A minibinder against a nonpolar surface of carbon monoxide dehydrogenase

The surface covered by this binder, on carbon monoxide dehydrogenase from Bacillales, was largely nonpolar. It consisted of a methionine-rich helical segment and neighbouring parts of strands and loops. The structures and binding effects described here, however plausible, were all computed rather than measured.

Target sequence: MPHAIHTVELPLSNEIIWHFLKNYNNWAPLIPGYIEHEAIHDTQFTWTLLADLGFTKKKIILQVDITDSVEPTDVKFNIKGLSDNFDGNGYFNIATGNNESAQVTGSLDLSAGGFMGMMINPVLESFVPKATSDLTNSIETKLTALHDVK

Starting sequence of the 91-residue binder: LSEVFRRFLERFPDPIAERFFEWLLRNAPRRLVRIVEEVAERAMREADEEGDEEILEDWIEGLLDFFLDWYEDEEAHRIMREYLRARRARQ

Computed backbone of the complex, before any changes:
Amino acid sequence: MPHAIHTVELPLSNEIIWHFLKNYNNWAPLIPGYIEHEAIHDTQFTWTLLADLGFTKKKIILQVDITDSVEPTDVKFNIKGLSDNFDGNGYFNIATGNNESAQVTGSLDLSAGGFMGMMINPVLESFVPKATSDLTNSIETKLTALHDVK
Amino acid sequence: LSEVFRRFLERFPDPIAERFFEWLLRNAPRRLVRIVEEVAERAMREADEEGDEEILEDWIEGLLDFFLDWYEDEEAHRIMREYLRARRARQ
């Protein structure tokens, strides 16, 4: 199953990072290939992105359900394909780092089912790690910019 | 023609499928060709395990449906449509 974990370190308190992560409107735009997201509920949104699969670019539409929100450390979610047979999950975790910093970990699992899965899952093996690292790095950049300006 | 596609066509001789494999080798990225080769090998193993050569036809149809949905190329689509028409005429 295509899977990746990526960790960054930020010189920010866990509470500041938690406040950012608990609201998916803050991080949903940071996914590579982002087109839009639409809130269904406080814990559920659609996520539309243009995925670069190498041999083609494909617009995919996902439903994301926030399944656990454990303040101030964990946000967990499930992913379901609306346009295609995708299934997955992800999380963010905030841990204490060095010298009053925090470590933020992002994780994604995403796979395709059926015959499509036999063709797509090998491609997802490179796509998922890149999406995970880009999203997590973009969260670091965004949080740094929000707090370094002042 | 790759060794894997040659072995597949020995078991499932179909001139339209052969044209598609030739198109694939000329035009598709090498990584995508390797994925299709792996799928063809799985189909051949499954046909052996089940004793059912119709599994090979089912796999080629699934492959062509995938390319119709996920790959934009007029020649590839023409080959795929021709295959599907020929299949329906047999049914």
């Amino acid at each position: 199953m295509p899977h990746a974990i990526h960790t960054v370190e930020l010189p920010l308190s866990n509470e500041i990072i938690w406040h950012f992560l608990k609201n998916y409107n803050n991080w949903a735009p940071l996914i590579p290939g982002y087109i839009e997201h639409e809130a269904i509920h406080d814990t559920q949104f659609t996520w539309t992105l243009l995925a670069d699969l190498g041999f083609t670019k494909k617009k995919i539409i996902l439903q994301v359900d926030i399944t656990d929100s454990v303040e101030p450390t964990d946000v967990k979610f499930n992913i379901k394909g609306l346009s295609d047979n995708f299934d997955g999950n992800g999380y963010f975790n905030i841990a204490t780092g060095n010298n009053e910093s925090a470590q933020v970990t992002g994780s994604l699992d995403l796979s395709a089912g059926g015959f499509m899965g036999m063709m797509i899952n090998p491609v997802l093996e490179s796509f998922v790690p890149k999406a995970t690292s880009d999203l997590t790095n973009s969260i670091e950049t965004k949080l740094t910019a929000l707090h370094d300006v002042k | 023609l790759s060794e894997v596609f040659r072995r597949f066509l020995e078991r499932f001789p179909d001139p339209i499928a052969e044209r598609f494999f030739e198109w694939l080798l000329r035009n598709a990225p090498r990584r995508l060709v390797r994925i299709v080769e792996e799928v063809a090998e799985r189909a051949m193993r499954e046909a052996d395990e089940e004793g059912d050569e119709e599994i090979l036809e089912d796999w080629i149809e699934g492959l062509l449906d995938f390319f119709l949905d996920w790959y934009e190329d007029e020649e590839a689509h023409r080959i795929m449509r021709e295959y599907l028409r020929a299949r329906r005429a047999r049914q």

The target's helical segment presented Phe115, Met116, Met118, Met119, Ile120, Pro122 and Val123. Its loops supplied Leu53, Phe55, Thr56 and Asp84, and its strands Lys58, Ile60 and Phe86. The binder met this surface mainly with its third and fourth helices. Each mutant was compared with the parent sequence, meaning the best design up to that point.

The W59Y mutation replaced a tryptophan in the binder's fourth helix that lay against target Phe115 and Met118. For this mutant, the predicted interface was better, and it became the parent sequence. Tyr59 kept the contact with Phe115 but no longer reached Met118. The smaller ring may have fitted more easily beside Phe115, although the contacts alone did not explain the gain.

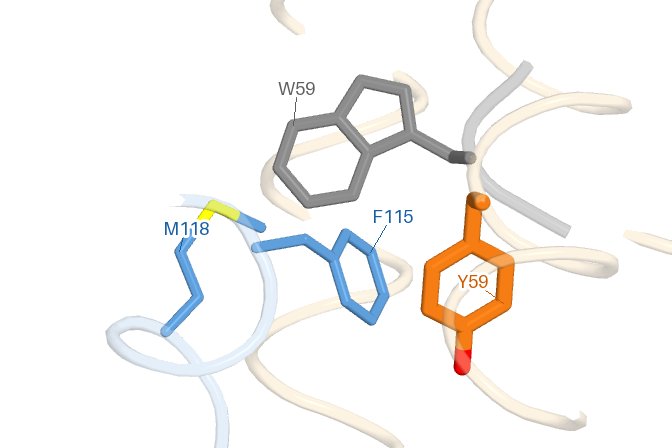
W59Y, with the old side chain in gray, the new one in orange, and target Phe115 and Met118 in blue. Only one of the repeated predictions is pictured each time, with dashes for its possible hydrogen bonds; the text goes by what most predictions agree on, which may be fewer bonds.

One turn along the same helix, L63R changed a leucine that touched target Phe115 and Met119. The binder with L63R was predicted to fall far short of the parent sequence. It could not be placed on the target with confidence, probably because burying a charged group among nonpolar side chains costs much of its hydration.

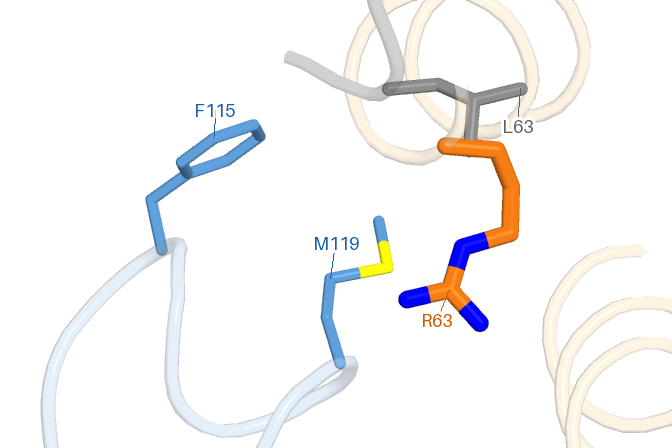
L63R beside target Phe115 and Met119.

W70N altered a fourth-helix tryptophan that nestled among target Leu53, Lys58, Asp84, Phe86, Met116 and Ile120 and made a backbone hydrogen bond to Thr56. With W70N, the modelled binder appeared to hold the target far less tightly. No reliable bound arrangement emerged. A short polar amide presumably could not replace an indole broad enough to span loop, strand and helix.

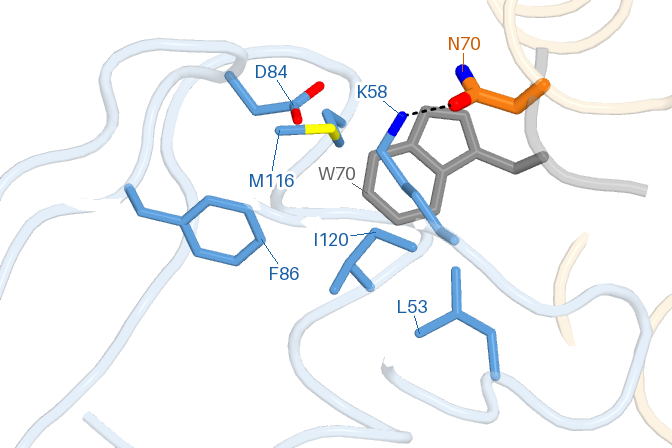
W70N among target Leu53, Lys58, Asp84, Phe86, Met116 and Ile120.

W70L put leucine in place of the same tryptophan, with its wide spread of contacts. So mutated, the binder was expected to bind far less strongly, and its position on the target was again uncertain. Taken with the asparagine result, this suggested that nonpolar character was insufficient and that the size or flat shape of the ring mattered.

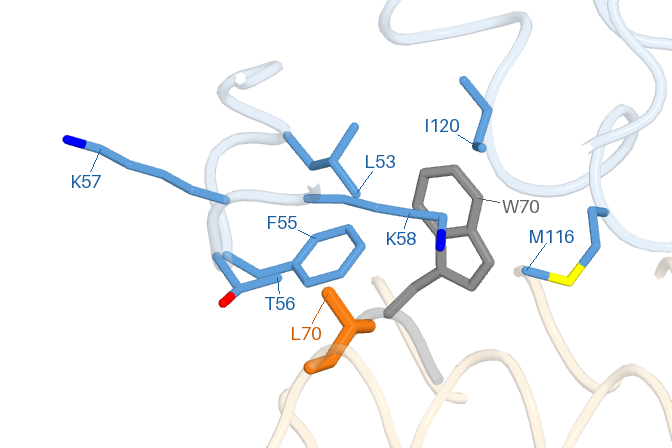
W70L with target Leu53, Phe55, Thr56, Lys57, Lys58, Met116 and Ile120.

F66V exchanged a fourth-helix phenylalanine that rested on target Phe55, Met119 and Ile120. The computed interface of this mutant was far worse, and no trustworthy binding geometry was found. Valine was probably too short to bridge the target's loop and helix, and its branching near the backbone also suits helices poorly.

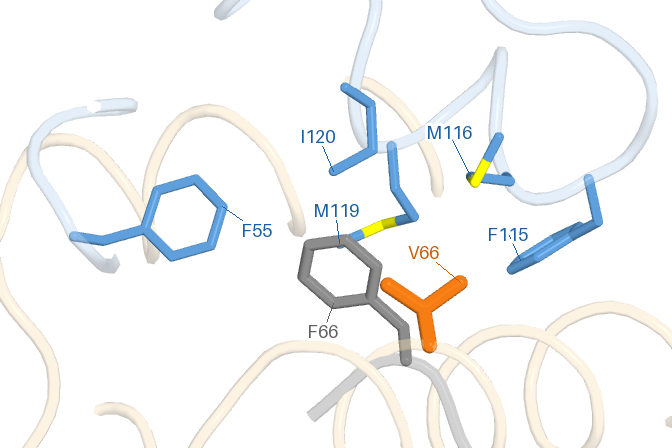
F66V with target Phe55, Phe115, Met116, Met119 and Ile120.

L63F changed the binder leucine that faced target Phe115 and Met119. The binder with L63F was predicted to outbind the parent sequence, and the mutation was carried forward with W59Y. Phe63 had the same partners, while binder Tyr59 gained contact with target Met118 and binder Trp70 lost its backbone hydrogen bond to target Thr56. A larger nonpolar side chain probably filled this space more fully than leucine, without arginine's penalty of charge.

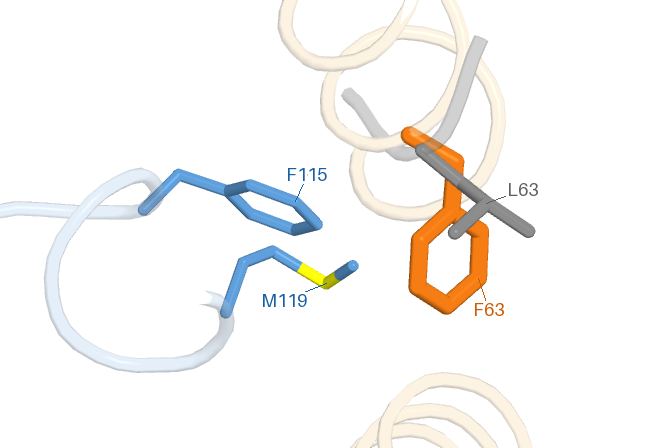
L63F beside target Phe115 and Met119.

E72D shortened a glutamate in a binder loop that had no lasting contact with the target. With E72D, the binder appeared in the prediction to hold about as tightly, and the parent sequence was retained. Asp72 only grazed target Thr56, as seemed reasonable for an exchange of like charges at the rim.

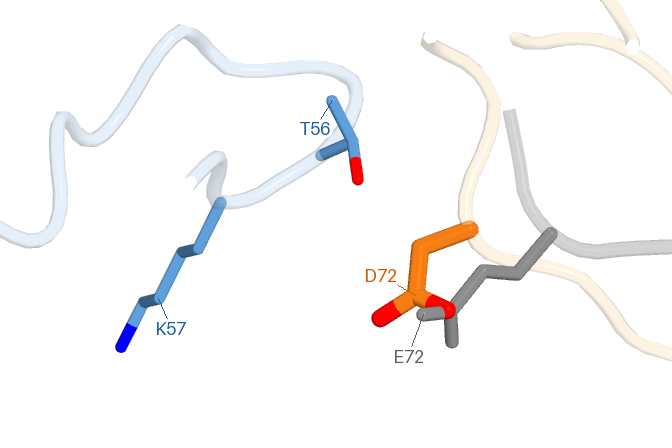
E72D near target Thr56 and Lys57.

P29I replaced a binder loop proline that just brushed target Phe55. The mutated binder was expected to bind about as strongly, and the change was not kept. Ile29 settled against Phe55, binder Val36 reached target Met119, and binder Trp70 regained its bond to target Thr56. The added contacts may have been offset by the loss of proline's rigidity.

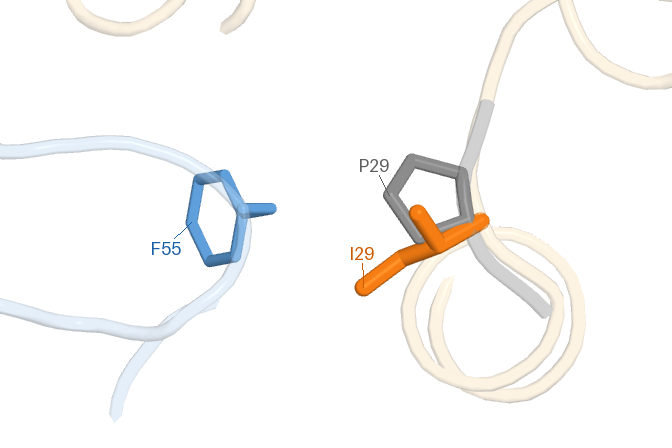
P29I beside target Phe55.

L64A trimmed a fourth-helix leucine that made no persistent contact with the target. For this mutant, the predicted interface was better, and L64A joined W59Y+L63F in the parent sequence. Ala64 likewise made no steady contact, but the backbone hydrogen bond between binder Trp70 and target Thr56 returned. That bond had also returned with P29I, without benefit, so the cause remained unclear. An adjustment in the seating of the helix was one possibility.

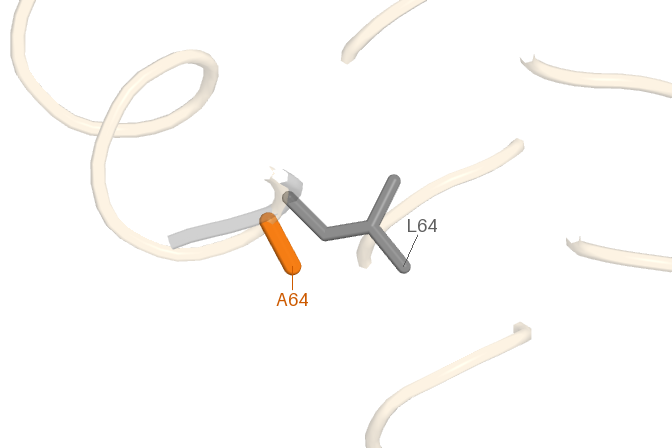
L64A, with no target residue close enough to be drawn.

In the binder's third helix, I35Y replaced an isoleucine lying on target Met119 and Pro122. The binder with I35Y roughly matched the parent sequence in predicted binding and was set aside. Tyr35 added contacts with target Phe55 and Val123 and hydrogen bonds to the backbone of Met119 and Val123. Binder Arg42 moved from target Met118 to Pro122 and formed a salt bridge with Glu125, and binder Asp58 met target Phe115. However, binder Val39 lost touch with target Phe115 and Met118, so one set of interactions seemed to have been traded for another.

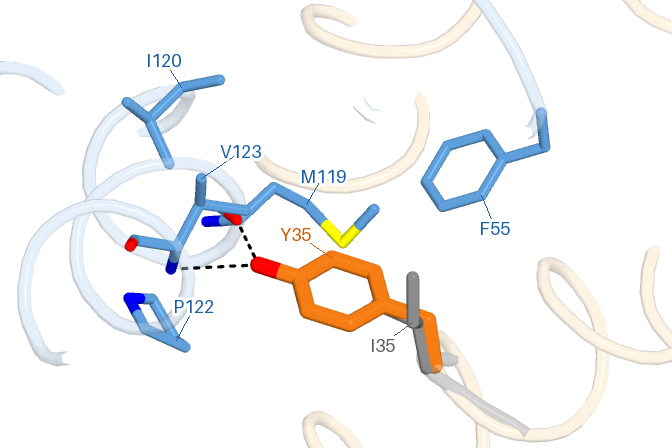
I35Y, with the old binder laid onto the new pose, near target Phe55, Met119, Ile120, Pro122 and Val123.

R42I changed a third-helix arginine that leaned on target Met118. With R42I, the modelled binder appeared to bind about as tightly, and the parent sequence stood. Ile42 touched the same methionine, suggesting that a hydrocarbon surface served here with or without a charge.

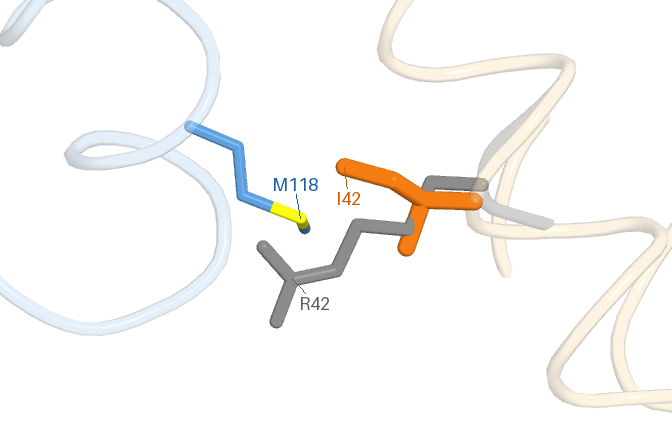
R42I beside target Met118.

R31K replaced a third-helix arginine that donated a hydrogen bond to the backbone of target Pro122. This mutation was expected to leave binding strength about the same and was not adopted. Lys31 lay against target Val123 instead. Either the hydrogen bond was worth little or the new contact compensated for it.

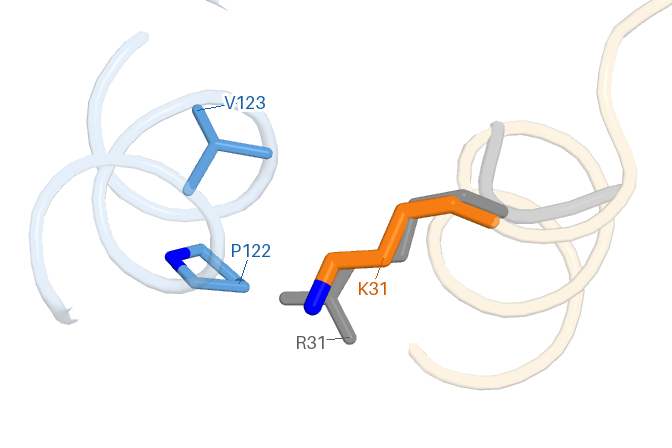
R31K near target Pro122 and Val123.

L32F altered a third-helix leucine in contact with target Phe55. The computed interface of this mutant was worse, so leucine stayed. Phe32 touched target Met119 as well as Phe55, and the contacts therefore did not account for the decline. The bulkier ring may have crowded its neighbours.

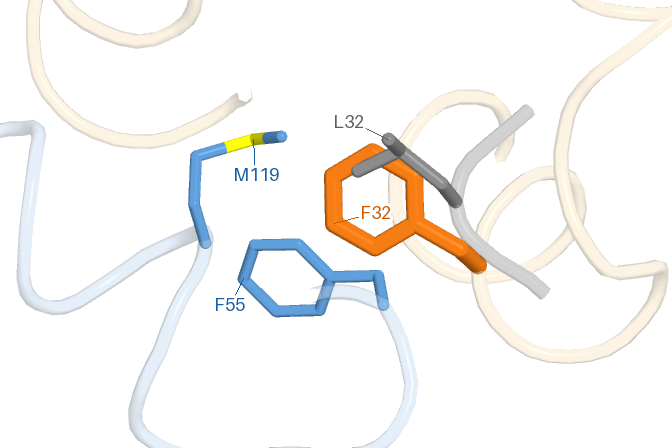
L32F beside target Phe55 and Met119.

F67L exchanged a fourth-helix phenylalanine that only skimmed target Met119. The binder with F67L was predicted to underperform the parent sequence and was dropped. Leu67 had no stable contact with the target, although binder Pro29 now rested on target Phe55. The original ring may have mattered chiefly by supporting the binder's own packing.

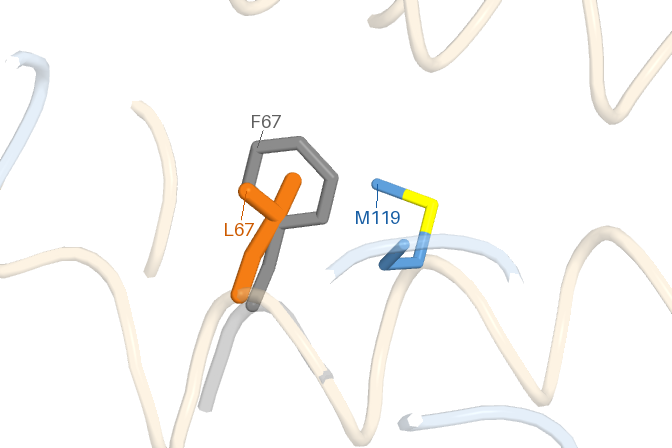
F67L near target Met119.

E74P replaced a glutamate in the binder's fifth helix that did not consistently touch the target. With E74P, predicted binding appeared about as tight, and the parent sequence was unchanged. Pro74 also formed no lasting contact. Its place near the start of the helix, where proline is most easily tolerated, probably limited any disturbance.

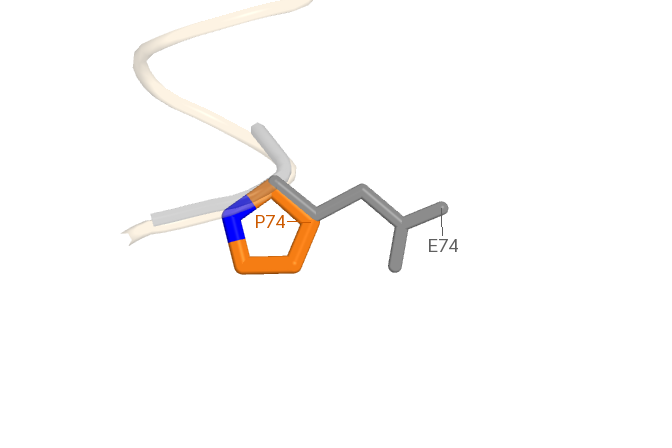
E74P, with no target residue near enough to be shown.

The best design overall was W59Y+L63F+L64A. It was predicted to bind far better than the starting sequence, and its interface was modelled with confidence.

Final sequence: LSEVFRRFLERFPDPIAERFFEWLLRNAPRRLVRIVEEVAERAMREADEEGDEEILEDYIEGFADFFLDWYEDEEAHRIMREYLRARRARQ

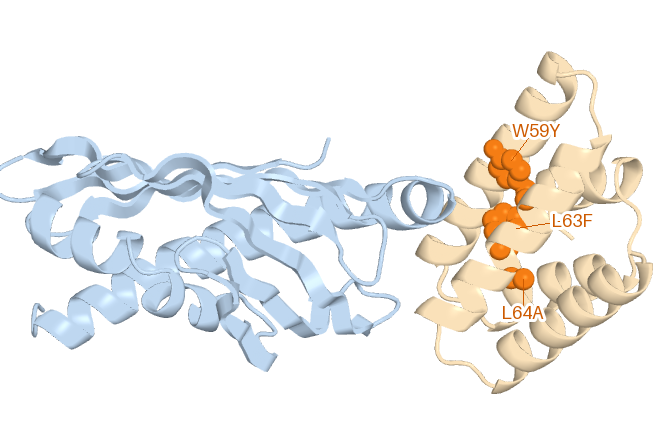
The whole final complex, with the target in pale blue, the binder in pale orange, and the side chains of W59Y+L63F+L64A as orange spheres.

For this target, the predictions favored a row of aromatic side chains along the binder's fourth helix. Tyr59 and Phe63 covered target Phe115 and the nearby methionines, binder Phe66 bridged target Phe55 and the helical segment, and binder Trp70 filled the broad site where loops, strands and helix met. Away from direct contact, alanine was preferred to leucine at binder position 64. On the third helix, Leu32, Ile35 and Val39 completed the nonpolar face, while binder positions 29, 31, 35, 42, 72 and 74 each tolerated the one substitution tried, without clear gain. The predictions argued against arginine at 63, smaller nonaromatic residues at 66, 67 or 70, and phenylalanine at 32. They favored a well-fitted nonpolar centre, and extra contacts around it did not by themselves improve a design.